Scientist: A tyrosine on a strand, with an arginine just before it, marks this site on signal peptidase I from Enterococcus. The target sequence is: MKQNNLNQQTADLGKEQAVDSKFASTPESKKKKVKKRLILILAFLGLATLGFFHTRYIIHPVSGSSMEPTIHDGAQVVIEKTQKVQRYSVVAFSVSKEPGMFVKRIVGIPGDSILVQKQTLILDLGGKGTFQSTLRLELSESIAAELAGKTRIPPNCYFMLGDNTDVSQDSRRFGYVKKTQIEGVLKSIFP

The starting design, a 63-residue minibinder, is: MELNEHGFSKEEQKKIDERFEEILKQHPNLTKEQQERVMQPTMDLEYLFGEPLPFDVDEFLSN

Predicted starting complex, target first:
């Protein structure tokens, strides 16, 4: 009955309480579980963020000099996938019968006033019909014939111009770009 | 290099803003509507010529 059996039971209970130790399994183990949950949450947030950017943006190289000095040949561009554009936005778009993606600047938007005199397009800058400031562009014969007698850029039509006007193939050669052809807006250029 | 929604770099936008601020100093009594009307040709001049050209703000606003 005596001390040995009671001491053995007390020692076993003491070990069990020490092993059941709320120290080791409660405070520290709980901190490790919370840290693991935080790491998993941050990992899911990181994956969700990467997935969001992957659906919203494209990184694409630019070939040629049509947008110099703004974009050099071989530069990388970050394109936001949107059709929300403004006058002078730099946009990526497709052209029918041409492979690849074009990058040009919008210089004419829907409703802008225009005048065509032979092969010269006169864009009313600001688009308000005052012709106080104008951009004069030489059109191809086919585009000049298409635009002859028109006084406004039609709905959902955009006039594209390369910043390097001497070498750029743009709306002067292939006419208006429809809003549906716009794949995105350039946000960044690197290097 | 970052482009804003108008396709301008920070340096280009700074030139446009400086031109617009100069116009406001010379015409301190413009309404908000008149200021907005002047902003567009200021942007167009910077794009077209890379530098501001003189234009008559009073003549522009009278039209």
């Amino acid at each position: 009955m005596k001390q040995n059996n009671l001491n053995q039971q007390t020692a076993d209970l003491g070990k069990e309480q020490a092993v059941d130790s709320k120290f080791a399994s409660t405070p520290e183990s709980k901190k490790k579980k919370v840290k693991k949950r935080l790491i998993l949450i941050l990992a899911f947030l990181g994956l969700a963020t990467l997935g969001f950017f992957h659906t919203r943006y494209i990184i694409h190289p630019v070939s040629g000099s049509s947008m110099e000095p703004t974009i050099h040949d071989g530069a990388q561009v970050v394109i936001e996938k949107t059709q929300k554009v403004q006058r002078y936005s730099v946009v990526a778009f497709s052209v029918s019968k041409e492979p690849g993606m074009f990058v040009k600047r919008i210089v004419g938007i829907p409703g802008d006033s225009i005048l065509v005199q032979k092969q010269t397009l006169i864009l009313d800058l600001g688009g308000k019909g005052t012709f106080q400031s104008t951009l004069r562009l030489e059109l191809s014969e086919s585009i000049a014939a298409e635009l002859a007698g028109k006084t406004r850029i039609p709905p959902n039509c955009y006039f594209m111009l390369g910043d390097n006007t001497d070498v750029s193939q743009d709306s002067r050669r292939f006419g208006y770009v429809k809003k549906t052809q716009i794949e995105g807006v350039l946000k960044s250029i690197f290097p | 290099m970052e482009l804003n929604e108008h396709g301008f770099s920070k340096e280009e936008q700074k030139k446009i803003d400086e031109r617009f601020e100069e116009i406001l100093k010379q015409h301190p009594n413009l309404t908000k509507e008149q200021q907005e009307r002047v902003m567009q040709p200021t942007m167009d001049l910077e794009y077209l010529f890379g530098e501001p050209l003189p234009f008559d703000v009073d003549e522009f606003l009278s039209n």

Colleague: Every structure and binding outcome here is computed, not measured. Each variant is built on the best design so far, the reference, and compared with it. The starting design has no reliable pose on the target.

Scientist: Tell me plainly whether Y47→L, in the binder's second helix, helps or harms binding.

Colleague: Neither, really, in the prediction. Leucine replaces an aromatic ring with a smaller hydrophobic group, but neither design docks convincingly. The starting design stays the reference.

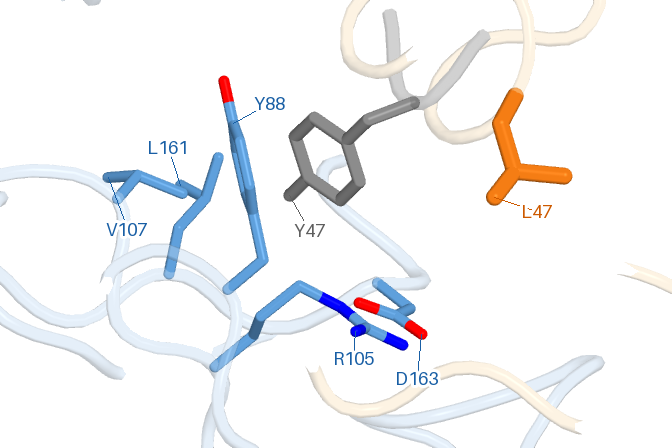
Y47→L near target Y88, R105 and V107, with the old side chain gray, the new one orange and target residues blue. Throughout, dashed lines are the polar contacts of just the one model drawn; the text goes by what most predictions agree on, which may be fewer bonds.

Scientist: How does G7→F/Y47→W bind compared with the reference?

Colleague: More weakly, the prediction says. It adds bulk to both the binder's opening loop and its second helix, but without a trustworthy pose I can't blame either.

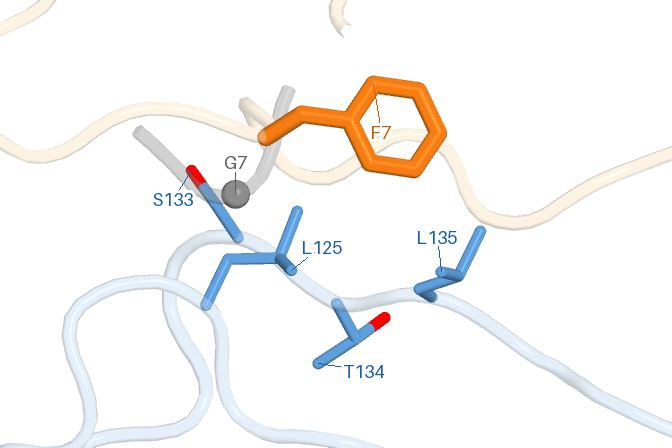
G7→F near target L125, S133, T134 and L135, with the old binder laid onto the new pose.

Scientist: Would I regret ordering H6→T/N63→Y?

Colleague: Probably; predicted binding gets worse. The opening loop gets a small hydroxyl side chain and the tail an aromatic one, and the pose remains too uncertain to say why that hurts.

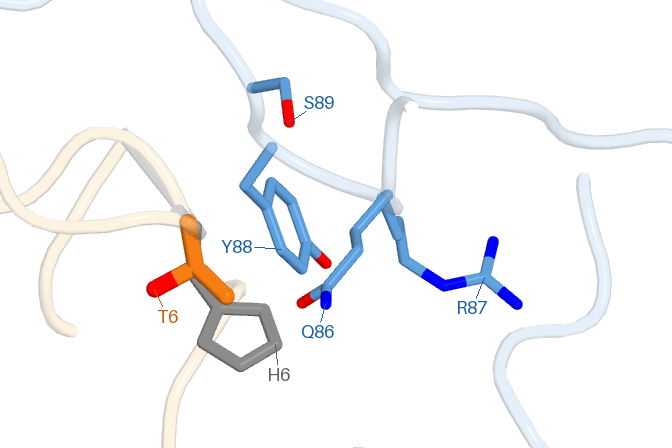
H6→T beside target Q86, R87, Y88 and S89.

Scientist: Does L3→A weaken the interaction?

Colleague: Yes, as modelled. Trimming leucine to a methyl group removes hydrophobic surface from the opening loop, though there is no dependable pose to show what it touches.

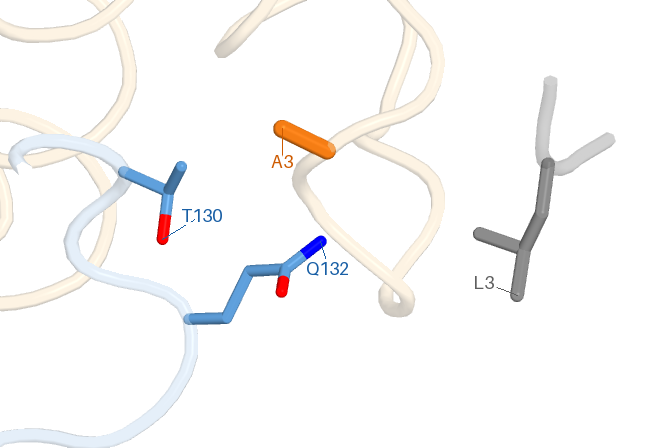
L3→A near target T130 and Q132, with the old binder laid onto the new pose.

Scientist: Is Y47→A likely to hurt?

Colleague: Yes, it is expected to. Since leucine is tolerated here and alanine isn't, some bulk may matter, but the docking is still unresolved.

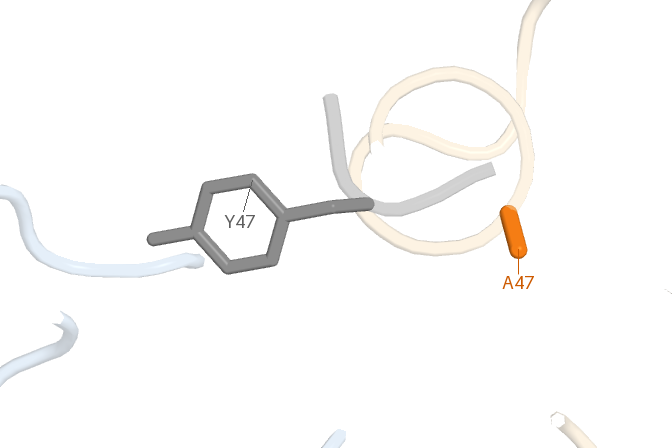
Y47→A, with the old binder laid onto the new pose.

Scientist: Would you keep H6→N or drop it?

Colleague: Keep it; predicted binding improves greatly, and it becomes the reference. A credible pose appears, with binder N6 resting against target Q86 and hydrogen bonding to it and to the backbone of target R87. An amide both donates and accepts hydrogen bonds, and asparagine's shape probably suits this polar loop better than histidine's.

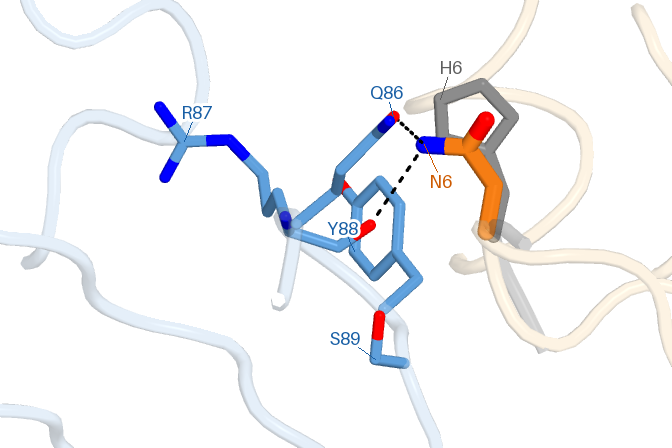
H6→N beside target Q86, R87, Y88 and S89.

Scientist: Does L53→Q help or harm?

Colleague: It harms predicted binding badly. Binder L53, in a loop, has no stable contact with the target, yet with glutamine the pose becomes unreliable. The contacts don't explain it; perhaps leucine supports the binder's own fold.

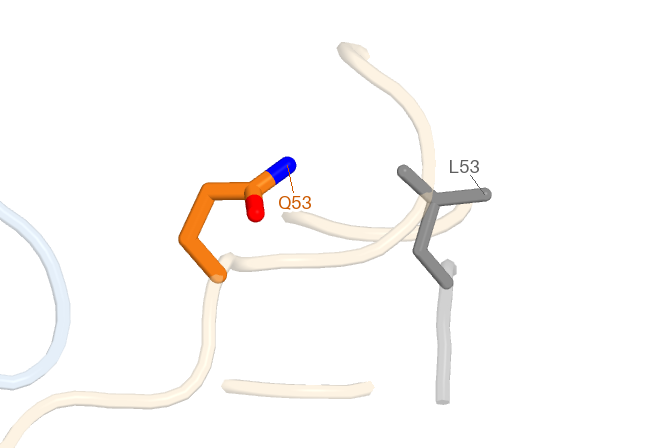
L53→Q, with the variant laid onto the earlier design's pose.

Scientist: Describe how Q13→M compares with the reference.

Colleague: It is predicted to bind more weakly. Neither side chain, in the binder's first helix, keeps in touch with the target. Binder D44 gains packing against target Y88, which leaves the decline unexplained.

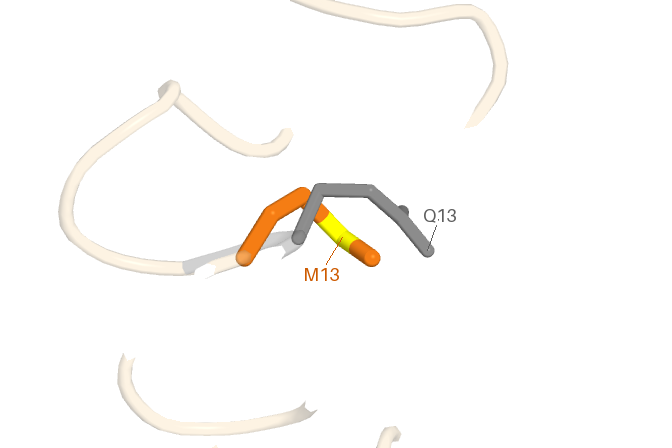
Q13→M, with no target residue close enough to draw.

Scientist: Is F8→R something I'd regret ordering?

Colleague: Probably; computed binding gets much worse. Binder F8, in the opening loop, lies against target Y88, and with arginine no convincing pose remains. A flexible, charged side chain seems a poor substitute for that aromatic packing.

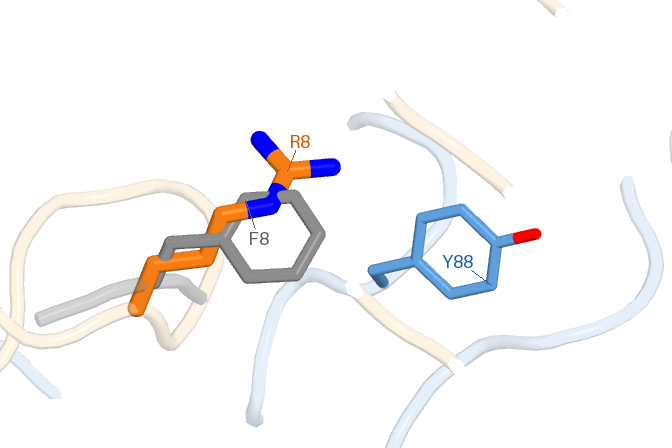
F8→R beside target Y88, with the variant laid onto the earlier design's pose.

Scientist: Does P41→K/P52→I weaken the interaction?

Colleague: No, the modelled interaction tightens greatly, making this the new reference. In the binder's second helix, P41 only grazes target S133, whereas K41 hydrogen bonds to it. Loop position 52 has no lasting target contact either way, and binder E5 stops packing against target Q86. The new bond may help, as may removing a helix proline, but the substitutions arrive together, so neither can take the credit.

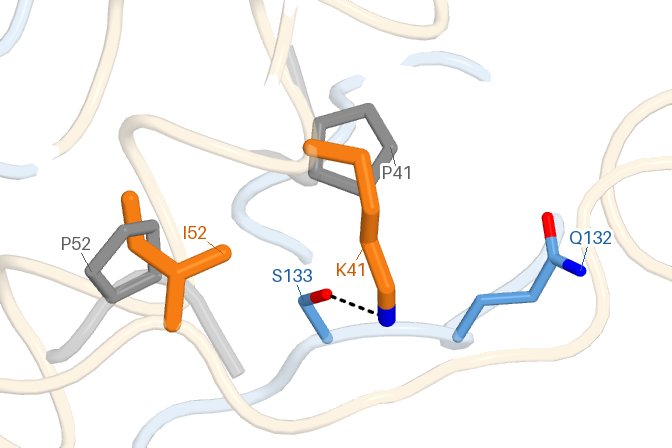
P41→K/P52→I, shown with target Q132 and S133.

Scientist: Is G7→N/R37→H likely to hurt?

Colleague: Yes, severely, by the prediction. The backbone of binder G7 hydrogen bonds to target R105, and R37, in the second helix, brushes target Q132. Neither replacement holds a contact, and the binder docks differently. Glycine may permit a backbone shape the loop needs, though it isn't changed alone.

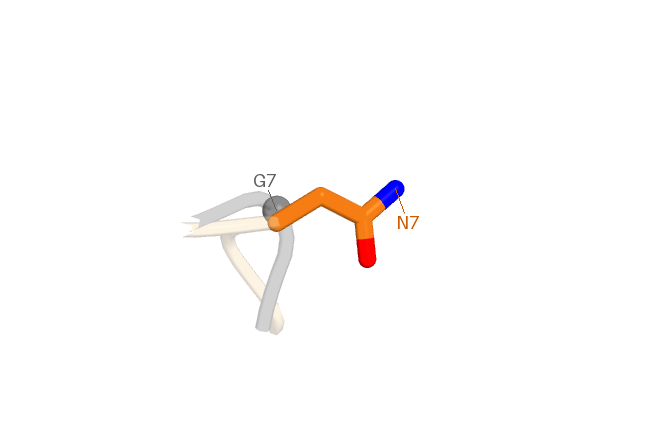
G7→N, with the old binder laid onto the new pose.

Scientist: Keep or drop N6→L/L48→M?

Colleague: Drop it; predicted binding suffers. Binder L6 still leans on target Q86 but, lacking an amide, loses the hydrogen bonds to Q86 and R87. In the second helix, L48 packs against target L125 and L135, while M48 retains only L125. Either loss could matter.

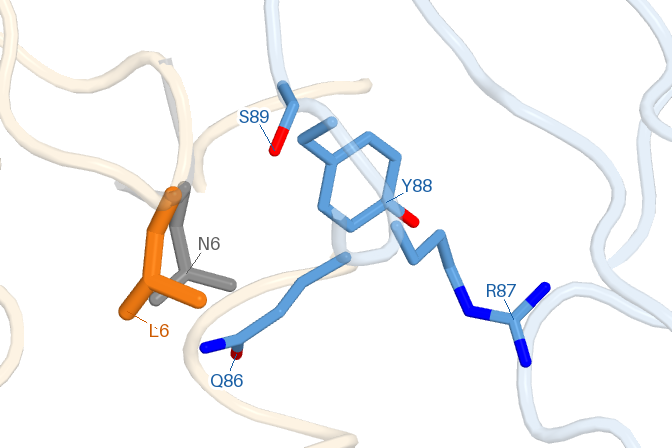
N6→L beside target Q86, R87, Y88 and S89.

Scientist: Plainly, does F8→L/Y47→T help or harm?

Colleague: It does great harm in the model. Binder L8 loses phenylalanine's contact with target Y88. Binder Y47 lies against target Y88, R105 and V107, but the shorter threonine misses V107. Binder M1 also leaves target T70, and N6 loses its Q86 packing and R87 bond. Shrinking both aromatics around Y88 seems to loosen the neighboring contacts too.

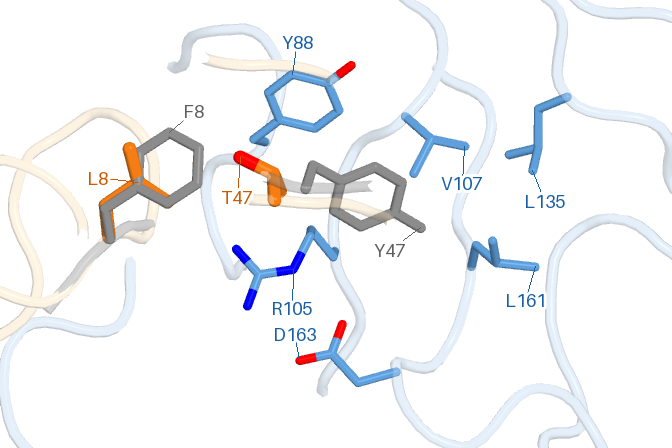
F8→L/Y47→T with target Y88, R105, V107 and L135.

Scientist: How does K41→L/F60→V bind next to the reference?

Colleague: Far more weakly, as computed. Binder L41 can't make lysine's hydrogen bond and hardly reaches target S133. In the third helix, F60 packs against target Q132, whereas V60 makes a backbone hydrogen bond to it. That bond apparently doesn't offset the losses.

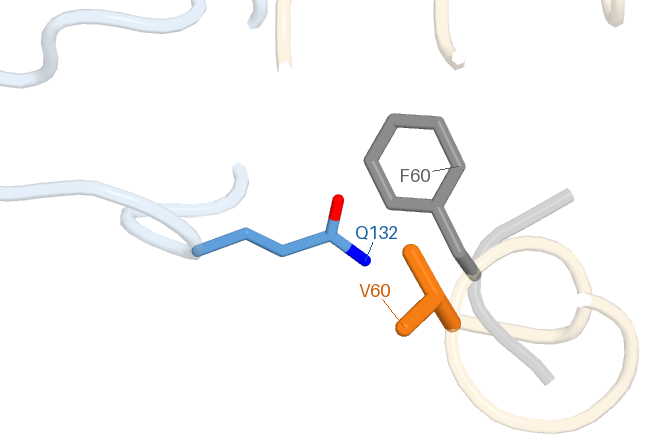
F60→V beside target Q132.

Scientist: Would I regret M1→K/Y47→N?

Colleague: Probably; expected binding falls sharply. Binder M1 nestles against target T70 and I189 and pairs its backbone with I189's. Neither K1 nor N47 keeps a target contact, and the pose changes. Both trade hydrophobic packing surface for polar groups, so either could be responsible.

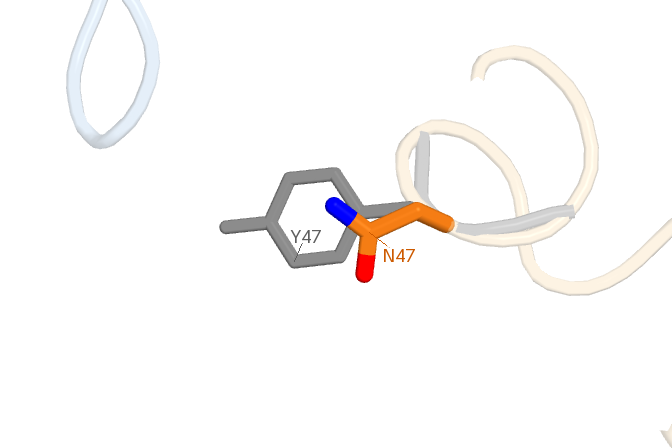
Y47→N, with the old binder laid onto the new pose.

Scientist: Does L3→P/L48→Q weaken the interaction?

Colleague: Yes, the predicted interaction is much weaker. Binder L3 packs against target V90, L186 and I189 and pairs backbones with K187. Proline, which has no backbone NH, loses that pairing and touches only target T70 and L186. Binder M1 loses its T70 contact and I189 bond, and N6 its R87 bond. Binder Q48 keeps target L125 but trades L135 for a hydrogen bond to T134's backbone, and binder Q40 gains one to target R87. These polar gains seemingly can't replace the lost packing and pairing.

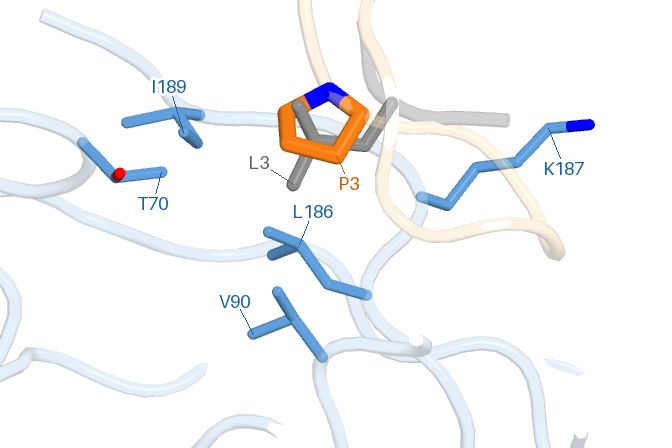
L3→P with target T70, V90, L186, K187 and I189.

Scientist: Which design comes out best overall?

Colleague: The one carrying H6→N/P41→K/P52→I, with a confident modelled interface and far better predicted binding than the start: MELNENGFSKEEQKKIDERFEEILKQHPNLTKEQQERVMQKTMDLEYLFGEILPFDVDEFLSN

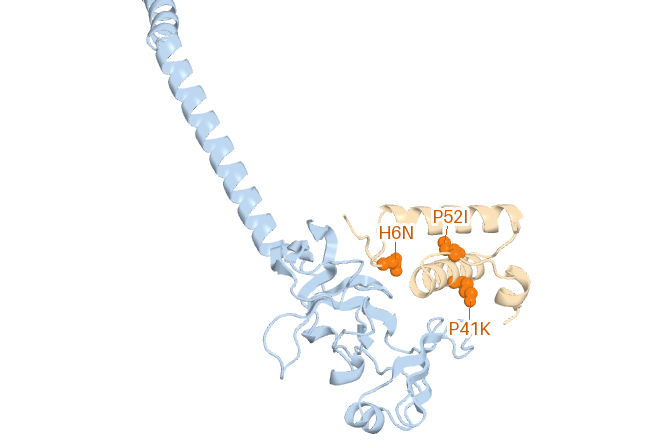
The final complex, with the target pale blue, the binder pale orange and side chains that differ from the start as orange spheres.

Scientist: So what does this target want from a binder?

Colleague: The predictions favor an opening loop that runs along the target's last strand, with hydrophobic M1 and L3 pairing backbones with target I189 and K187. They favor polar residues next: binder E5 bonding to target Q86 and S89, and especially asparagine at 6 for target Q86 and R87. Glycine at 7 offers its backbone to target R105.

Around target Y88, they favor aromatic binder F8 and a sizeable side chain such as Y47, with D44 hydrogen bonding to the target tyrosine. Binder L48 covers target L125 and L135, K41 bonds to target S133, and F60 rests on target Q132. Much of this rests on paired substitutions or modelled contacts alone, so individual contributions are uncertain.

They disfavor proline in the paired backbone, small or polar replacements for the packing residues, a charge at binder position 8, and glutamine at 53, even though that position lies off the interface.